Side-chain changes in a minibinder against ribonuclease P protein component 4

The starting design was an 84-residue minibinder that laid its first two helices against a mostly helical face of ribonuclease P protein component 4 from Sulfolobaceae. All structures and outcomes here were computed, and none has been checked by experiment.

Target sequence: MTKRAILERSEELIDLAYQTALEGNLDLSRKYVKLALAYSSKARIKLPVSYKRRFCRVCLTPLVPGLTERRRIRSKILIRTCLVCGWIRRYDTRDAKKLKGIGGGRRGKDREERVHSRDERGDKQALKGSQSR

Starting design: MEELEKELDKLQDEIFKNMFKKLENYDKKSEEQKKKISNMIRETIPLIRKREYELLSDKNRDEKKAKEMIEEREIIKKKLKKYL

Backbone model:
Amino acid sequence: MTKRAILERSEELIDLAYQTALEGNLDLSRKYVKLALAYSSKARIKLPVSYKRRFCRVCLTPLVPGLTERRRIRSKILIRTCLVCGWIRRYDTRDAKKLKGIGGGRRGKDREERVHSRDERGDKQALKGSQSR
Amino acid sequence: MEELEKELDKLQDEIFKNMFKKLENYDKKSEEQKKKISNMIRETIPLIRKREYELLSDKNRDEKKAKEMIEEREIIKKKLKKYL
Repeated sequence: MTKRAILERSEELIDLAYQTALEGNLDLSRKYVKLALAYSSKARIKLPVSYKRRFCRVCLTPLVPGLTERRRIRSKILIRTCLVCGWIRRYDTRDAKKLKGIGGGRRGKDREERVHSRDERGDKQALKGSQSR
Repeated sequence: MEELEKELDKLQDEIFKNMFKKLENYDKKSEEQKKKISNMIRETIPLIRKREYELLSDKNRDEKKAKEMIEEREIIKKKLKKYL
């Protein structure tokens, strides 16, 4: 297999893992992520950042907002928490490049990008959203 | 690479089993459930096609086993496409 074909397989397995997690089968979803990483590692290829940020680095569970991950913004920092194992990752929302690939999968990308923009202003959540009225 | 291909085939078999279980009583499922199933089928079919192509192209494979795997996948692919 060519390196390009191996990369495509890894990406397809991660996409499938995300859908499997949406169906609630987290064990199978983690097996897909593990296999995708094994392919990329064997071929010594780098997954795009957009794919690497779709799953928990510790437990390999796909990060589905509201199901397997929780997102909060505090002081302009996006905090992603894996609800399966508790792993936490922090991203500075002032740098759009650091937010690449955090869109909750391809199907929710636009909505999540809107949330990041609004939540950047919503860091003042202690004011209880009175600004949105 | 052969270990990874064996693991891929094993996981694909698990996907097929899981998908057919979810298709039981399909007409009674919610529209949200049907959409999740359709999304999963759309992600699975390319993997089936690529695996079939690889099985046809691999000169070092067990010919009988490869033929059986391809035939099974054609049947599965046809059944799954009915839900797209």

Along the binder's first helix, Leu4, Leu8, Leu11 and Ile15 covered a largely nonpolar patch that included the target's Leu16, Tyr32, Leu35 and Tyr39. From the second helix, Met40 and Leu47 also reached the target's Leu16. Salt bridges bordered this patch, joining the binder's Glu5 and Glu54 to the target's Arg9, Glu14 to Lys31, Lys22 to Glu23, and Lys50 to Glu8 and Glu12. Each subsequent design carried one change and was compared with the running best, initially the starting design.

Q33N shortened a glutamine in the binder's second helix that had no steady contact with the target. The design scored about level with the running best and was not kept. Asn33 also stayed clear of the target, so the shorter amide probably had little to alter.

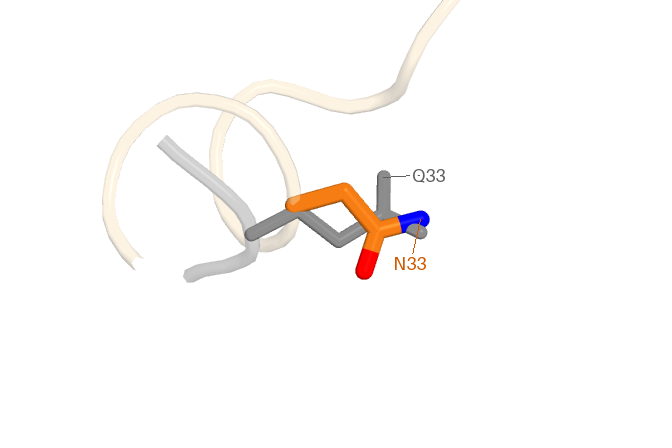
The Q33N site, with no target residue near enough to draw; close-ups show the old side chain in gray, the new one in orange and any target residues in blue. These views use one predicted model apiece and draw its polar contacts as dashes; the text counts only contacts that most of the models share.

L8W put tryptophan in place of a first-helix leucine that rested against the target's Arg9 and Leu35. Predicted binding was essentially unchanged, and Leu8 stayed. Trp8 retained those partners and also reached the target's Leu13 and Leu16. The site apparently had room for a large ring, although the wider contact brought no clear benefit.

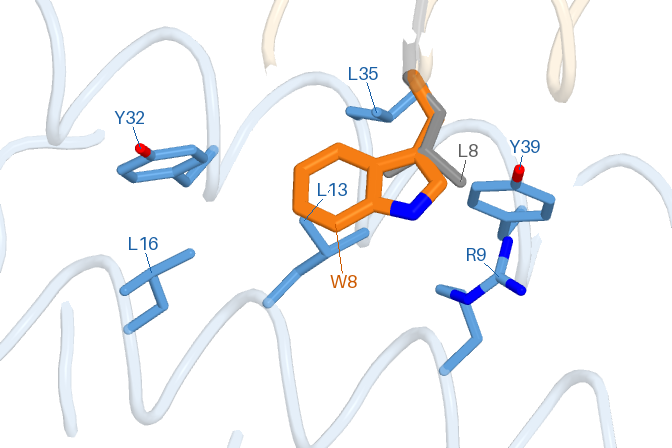
L8W with target residues Arg9, Leu13, Leu16, Tyr32, Leu35 and Tyr39.

E54S replaced the second-helix glutamate that formed a salt bridge with the target's Arg9. This design came out behind in the prediction and was dropped. Ser54 still hydrogen-bonded to the arginine, and the binder's Glu43 gained contact with the target's Gln19. A neutral hydroxyl was probably a poor substitute for a carboxylate beside that positive charge.

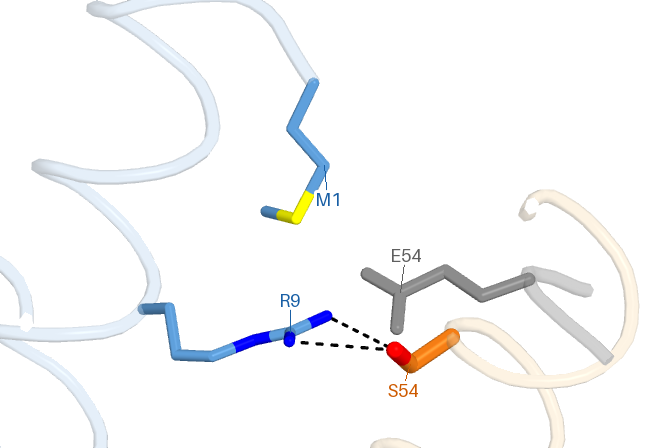
E54S with the target's Met1 and Arg9.

N39Q lengthened a second-helix asparagine that only grazed the target's Gln19. The prediction hardly moved, and the change was set aside. Gln39 made no lasting target contact, suggesting that the original light touch contributed little.

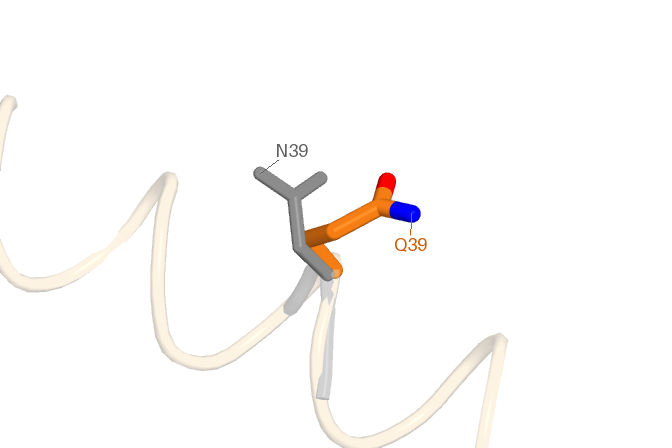
N39Q, with the old binder overlaid on the new pose and no target residue within drawing range.

N39D gave the same marginal asparagine a negative charge at nearly constant size. The design tied, roughly, with the running best, which remained in place. Asp39 brushed the target's Gln19 as before, while the binder's Met40 now packed against that glutamine. Position 39 seemed too peripheral for either polar substitution to matter.

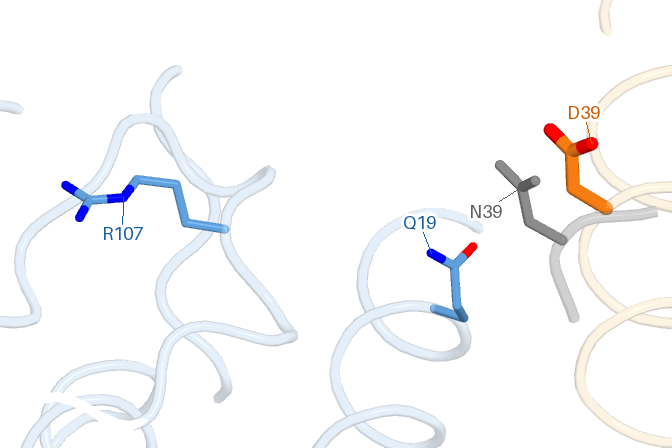
N39D with target residues Gln19 and Arg107.

L11F introduced an aromatic ring in the first helix, where leucine lay against the target's Lys31, Tyr32 and Leu35. The change was predicted to impair binding and was not kept. Phe11 had the same partners; elsewhere, the binder's Glu7 lost the target's Leu35 and its Glu43 picked up the target's Gln19. The bulkier, flatter side chain may have fitted less well, though the contacts alone did not establish this.

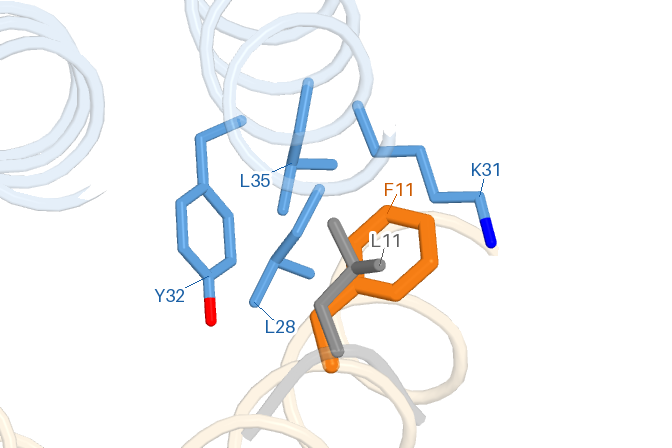
L11F with target residues Leu28, Lys31, Tyr32 and Leu35.

M1I changed the binder's N-terminal methionine, which touched the target's Ile6 and Tyr39. The design scored below the running best, so methionine was retained. Ile1 reached only Ile6, and the binder's Glu7 again lost the target's Leu35. The shorter, branched isoleucine probably could not span both target residues as flexible methionine did.

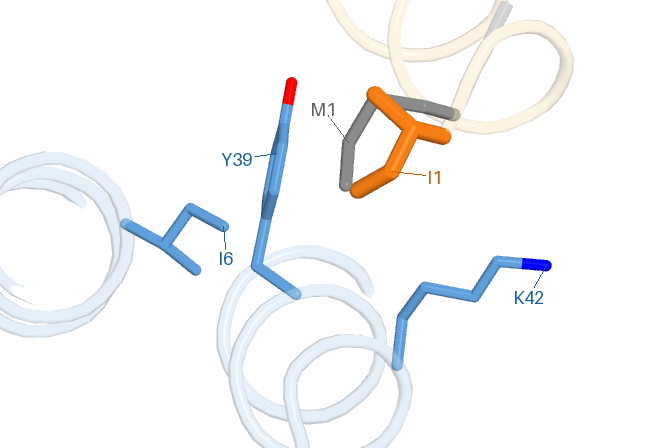
M1I with target residues Ile6, Tyr39 and Lys42.

E14F replaced a first-helix glutamate that leaned on the target's Leu28 and paired with its Lys31. It came out behind in the prediction and was discarded. Phe14 kept the Leu28 contact but could not form the salt bridge, and the binder's Glu7 left the target's Leu35. Losing the charge pair was the likeliest cost, since glutamate could serve both a nonpolar and a positive neighbor.

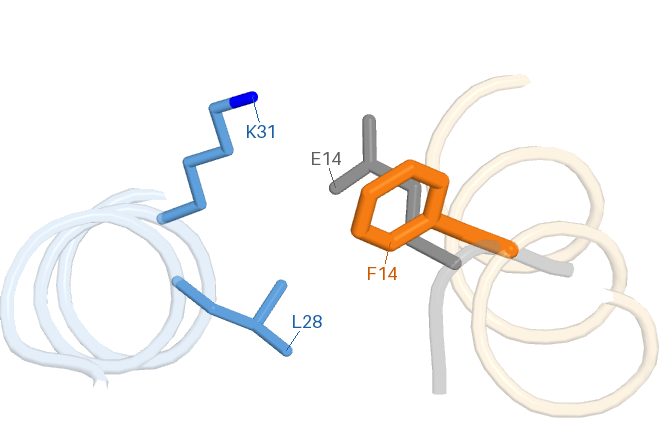
E14F with the target's Leu28 and Lys31.

Y26F removed the hydroxyl from a tyrosine in the loop between the binder's first two helices, a residue with no steady target contact. The design scored far above the running best and took its place. Phe26 did not engage the target either. However, the binder's Asn18 now hydrogen-bonded to the target's Asn25 and packed against Leu28, and the binder's Met40 reached the target's Gln19. The effect was presumably indirect, perhaps through an altered seating of the helices. The contact between the binder's Glu7 and the target's Leu35 disappeared here too, making it a doubtful explanation for the earlier setbacks.

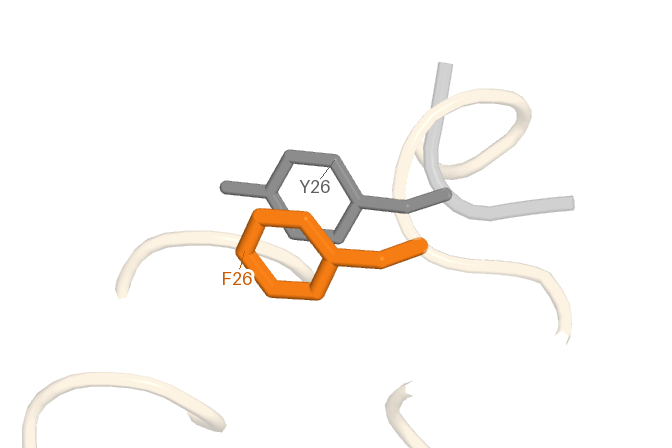
Y26F, with the old binder superposed on the new pose and no target residue close enough to show.

R49A, made on the Y26F design, truncated a second-helix arginine that had no stable partner on the target. It was predicted to impair binding greatly and was dropped. Ala49 also lacked target contacts, but the binder's Asn18 lost the target's Asn25 and Leu28, and its Lys22 no longer packed against the target's Glu23. The arginine may have supported the binder's shape or charge balance; the contacts did not reveal how it acted at a distance.

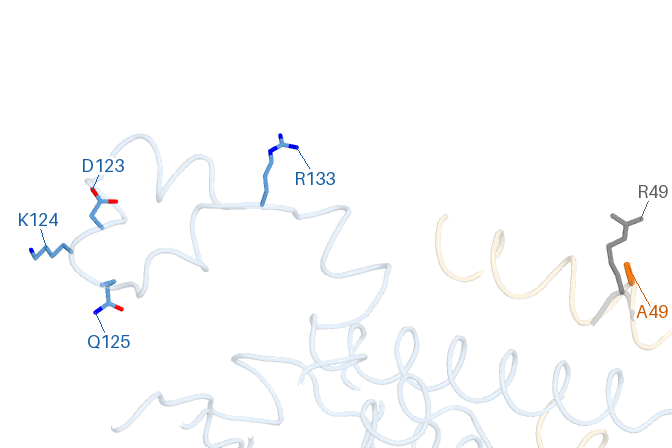
R49A with target residues Asp123, Lys124, Gln125 and Arg133.

L47E placed a carboxylate in the second helix, where leucine packed against the target's Leu16. The design came out far behind in the prediction, and Leu47 stayed. Glu47 touched Leu16 but also lay against the target's like-charged Glu12. In addition, the binder's Arg51 came close to the target's Arg9, and its Met40 lost the target's Gln19. Charge repulsion and a polar group on a nonpolar surface probably both contributed.

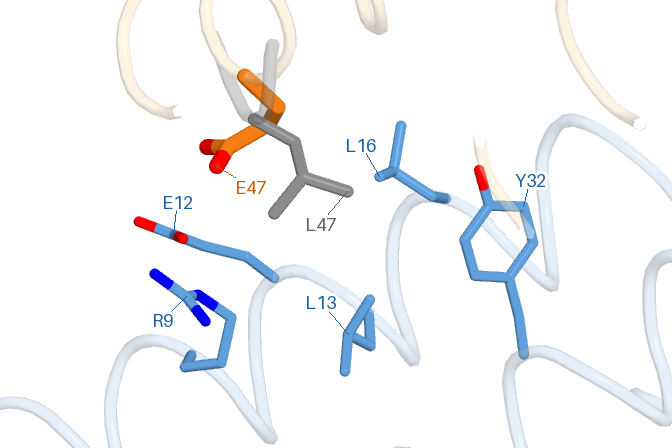
L47E with target residues Arg9, Glu12, Leu13, Leu16 and Tyr32.

T44S removed a methyl group from a second-helix threonine that, in the running best, sat against the target's Leu16. The change was predicted to improve binding and was carried forward with Y26F. Ser44 kept the Leu16 contact. The binder's Lys36 and Ile37 gained packing against the target's Glu23, and its Leu47 against the target's Leu13, while its Ile15 lost a contact with the target's Leu28. The smaller side chain may have let the second helix settle closer.

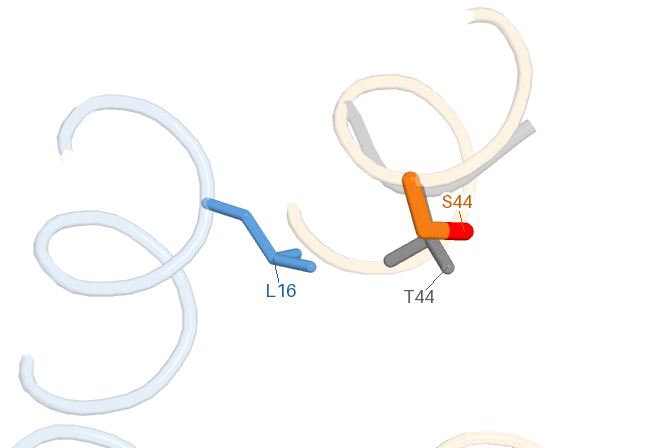
T44S with the target's Leu16.

I15S exchanged a first-helix isoleucine, packed against the target's Leu16 and Tyr32, for a small polar residue. This design came out ahead in the prediction and became the running best. Ser15 only skimmed the target's Leu28 and Tyr32. Elsewhere, the binder's Leu11 gained a backbone hydrogen bond with Tyr32, and its Leu4 packed against the target's Leu35. The binder's Asn18 shifted its packing from the target's Leu28 to Asn25, and its Glu5 stopped packing against the target's Tyr39. Removing bulk may have allowed the helix to reseat, outweighing the lost nonpolar contact.

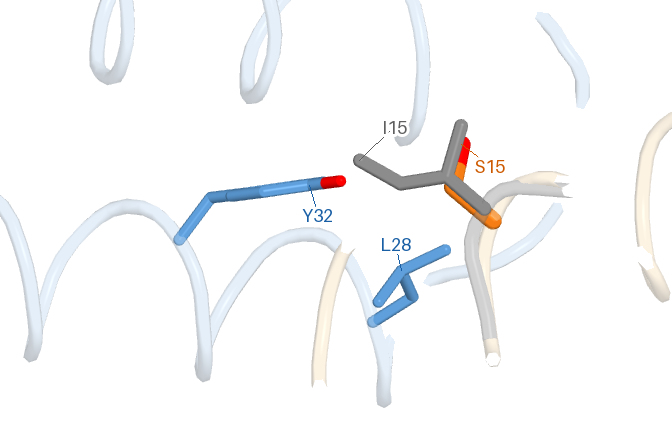
I15S, with the old binder overlaid on the new pose, beside the target's Leu28 and Tyr32.

R42Y, made on the Y26F/T44S/I15S design, replaced a second-helix arginine that lacked steady target contacts. It scored far below the running best and was not kept. Tyr42 found no partner either, but the binder's pose shifted. Its Asn18 lost the target's Asn25, and its Lys22 lost the salt bridge to the target's Glu23. New packing of the binder's Met1 against the target's Lys42, and Leu11 against Leu28, apparently did not compensate. The contacts left the cause of the shift unexplained.

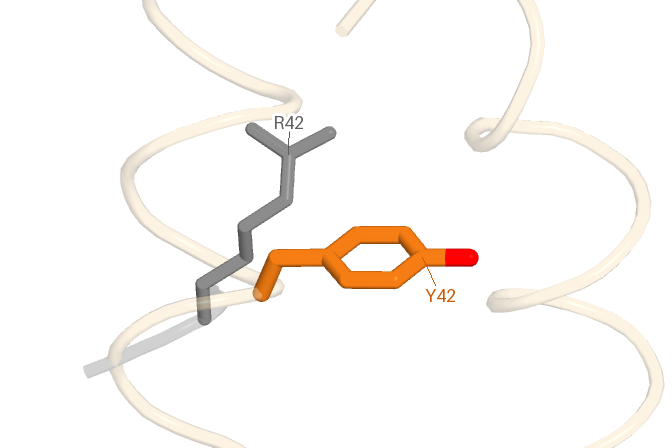
R42Y, with the old binder laid over the new pose and no target residue near enough to draw.

K35F substituted phenylalanine for a second-helix lysine with no persistent target contact. Predicted binding stayed about the same, and the change was not adopted. Phe35 made no steady contact either, consistent with a position outside the interface.

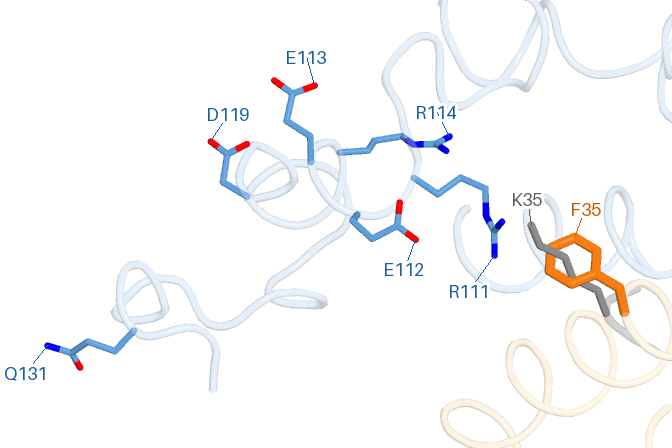
K35F with target residues Arg111, Glu112, Glu113, Arg114, Asp119 and Gln131.

K36R altered a second-helix lysine that lay along the target's Leu22 and Glu23. The design scored on a par with the running best, which was retained. Arg36 touched the same residues, suggesting that either long, positive side chain suited this edge.

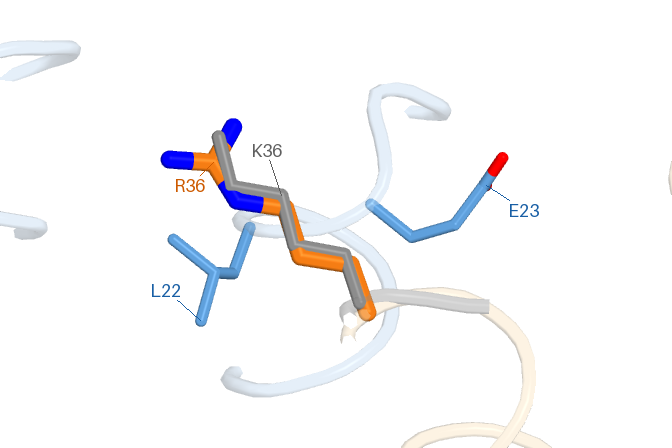
K36R with the target's Leu22 and Glu23.

The best design overall was Y26F/T44S/I15S, which came out far ahead of the starting design in the prediction.

Final design: MEELEKELDKLQDESFKNMFKKLENFDKKSEEQKKKISNMIRESIPLIRKREYELLSDKNRDEKKAKEMIEEREIIKKKLKKYL

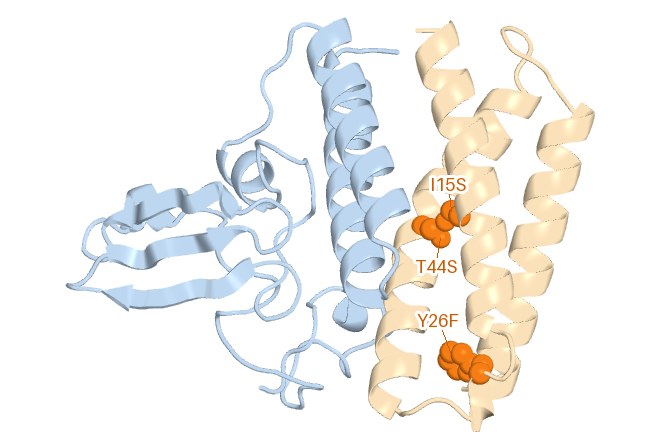
The final complex, with the target in pale blue, the binder in pale orange and the side chains that differ from the start as orange spheres.

For this target, the predictions favored a nonpolar core bordered by complementary charges. The binder's Met1, Leu4, Leu8 and Leu11 covered the surface running from the target's Ile6 and Tyr39 to Leu35 and Tyr32, while its Met40 and Leu47 lay against the target's Thr20 and Leu13, respectively. Methionine was preferred to isoleucine at binder position 1 and leucine to phenylalanine at 11, whereas position 8 tolerated tryptophan. At binder positions 15 and 44, near the target's Tyr32 and Leu16, small serines were favored over the larger branched residues.

At the rim, the predictions favored glutamate at binder positions 14 and 54, facing the target's Lys31 and Arg9. The better designs also had the binder's Asn18 hydrogen-bonded to the target's Asn25, and the final one retained the salt bridge from its Lys22 to the target's Glu23, though neither binder position was varied. Away from the interface, phenylalanine was favored over tyrosine at binder position 26. The predictions argued against removing the rim glutamates, placing a negative charge at binder position 47 beside the target's Glu12, or assuming that the binder's Arg42 and Arg49 were dispensable because they lacked steady target contacts.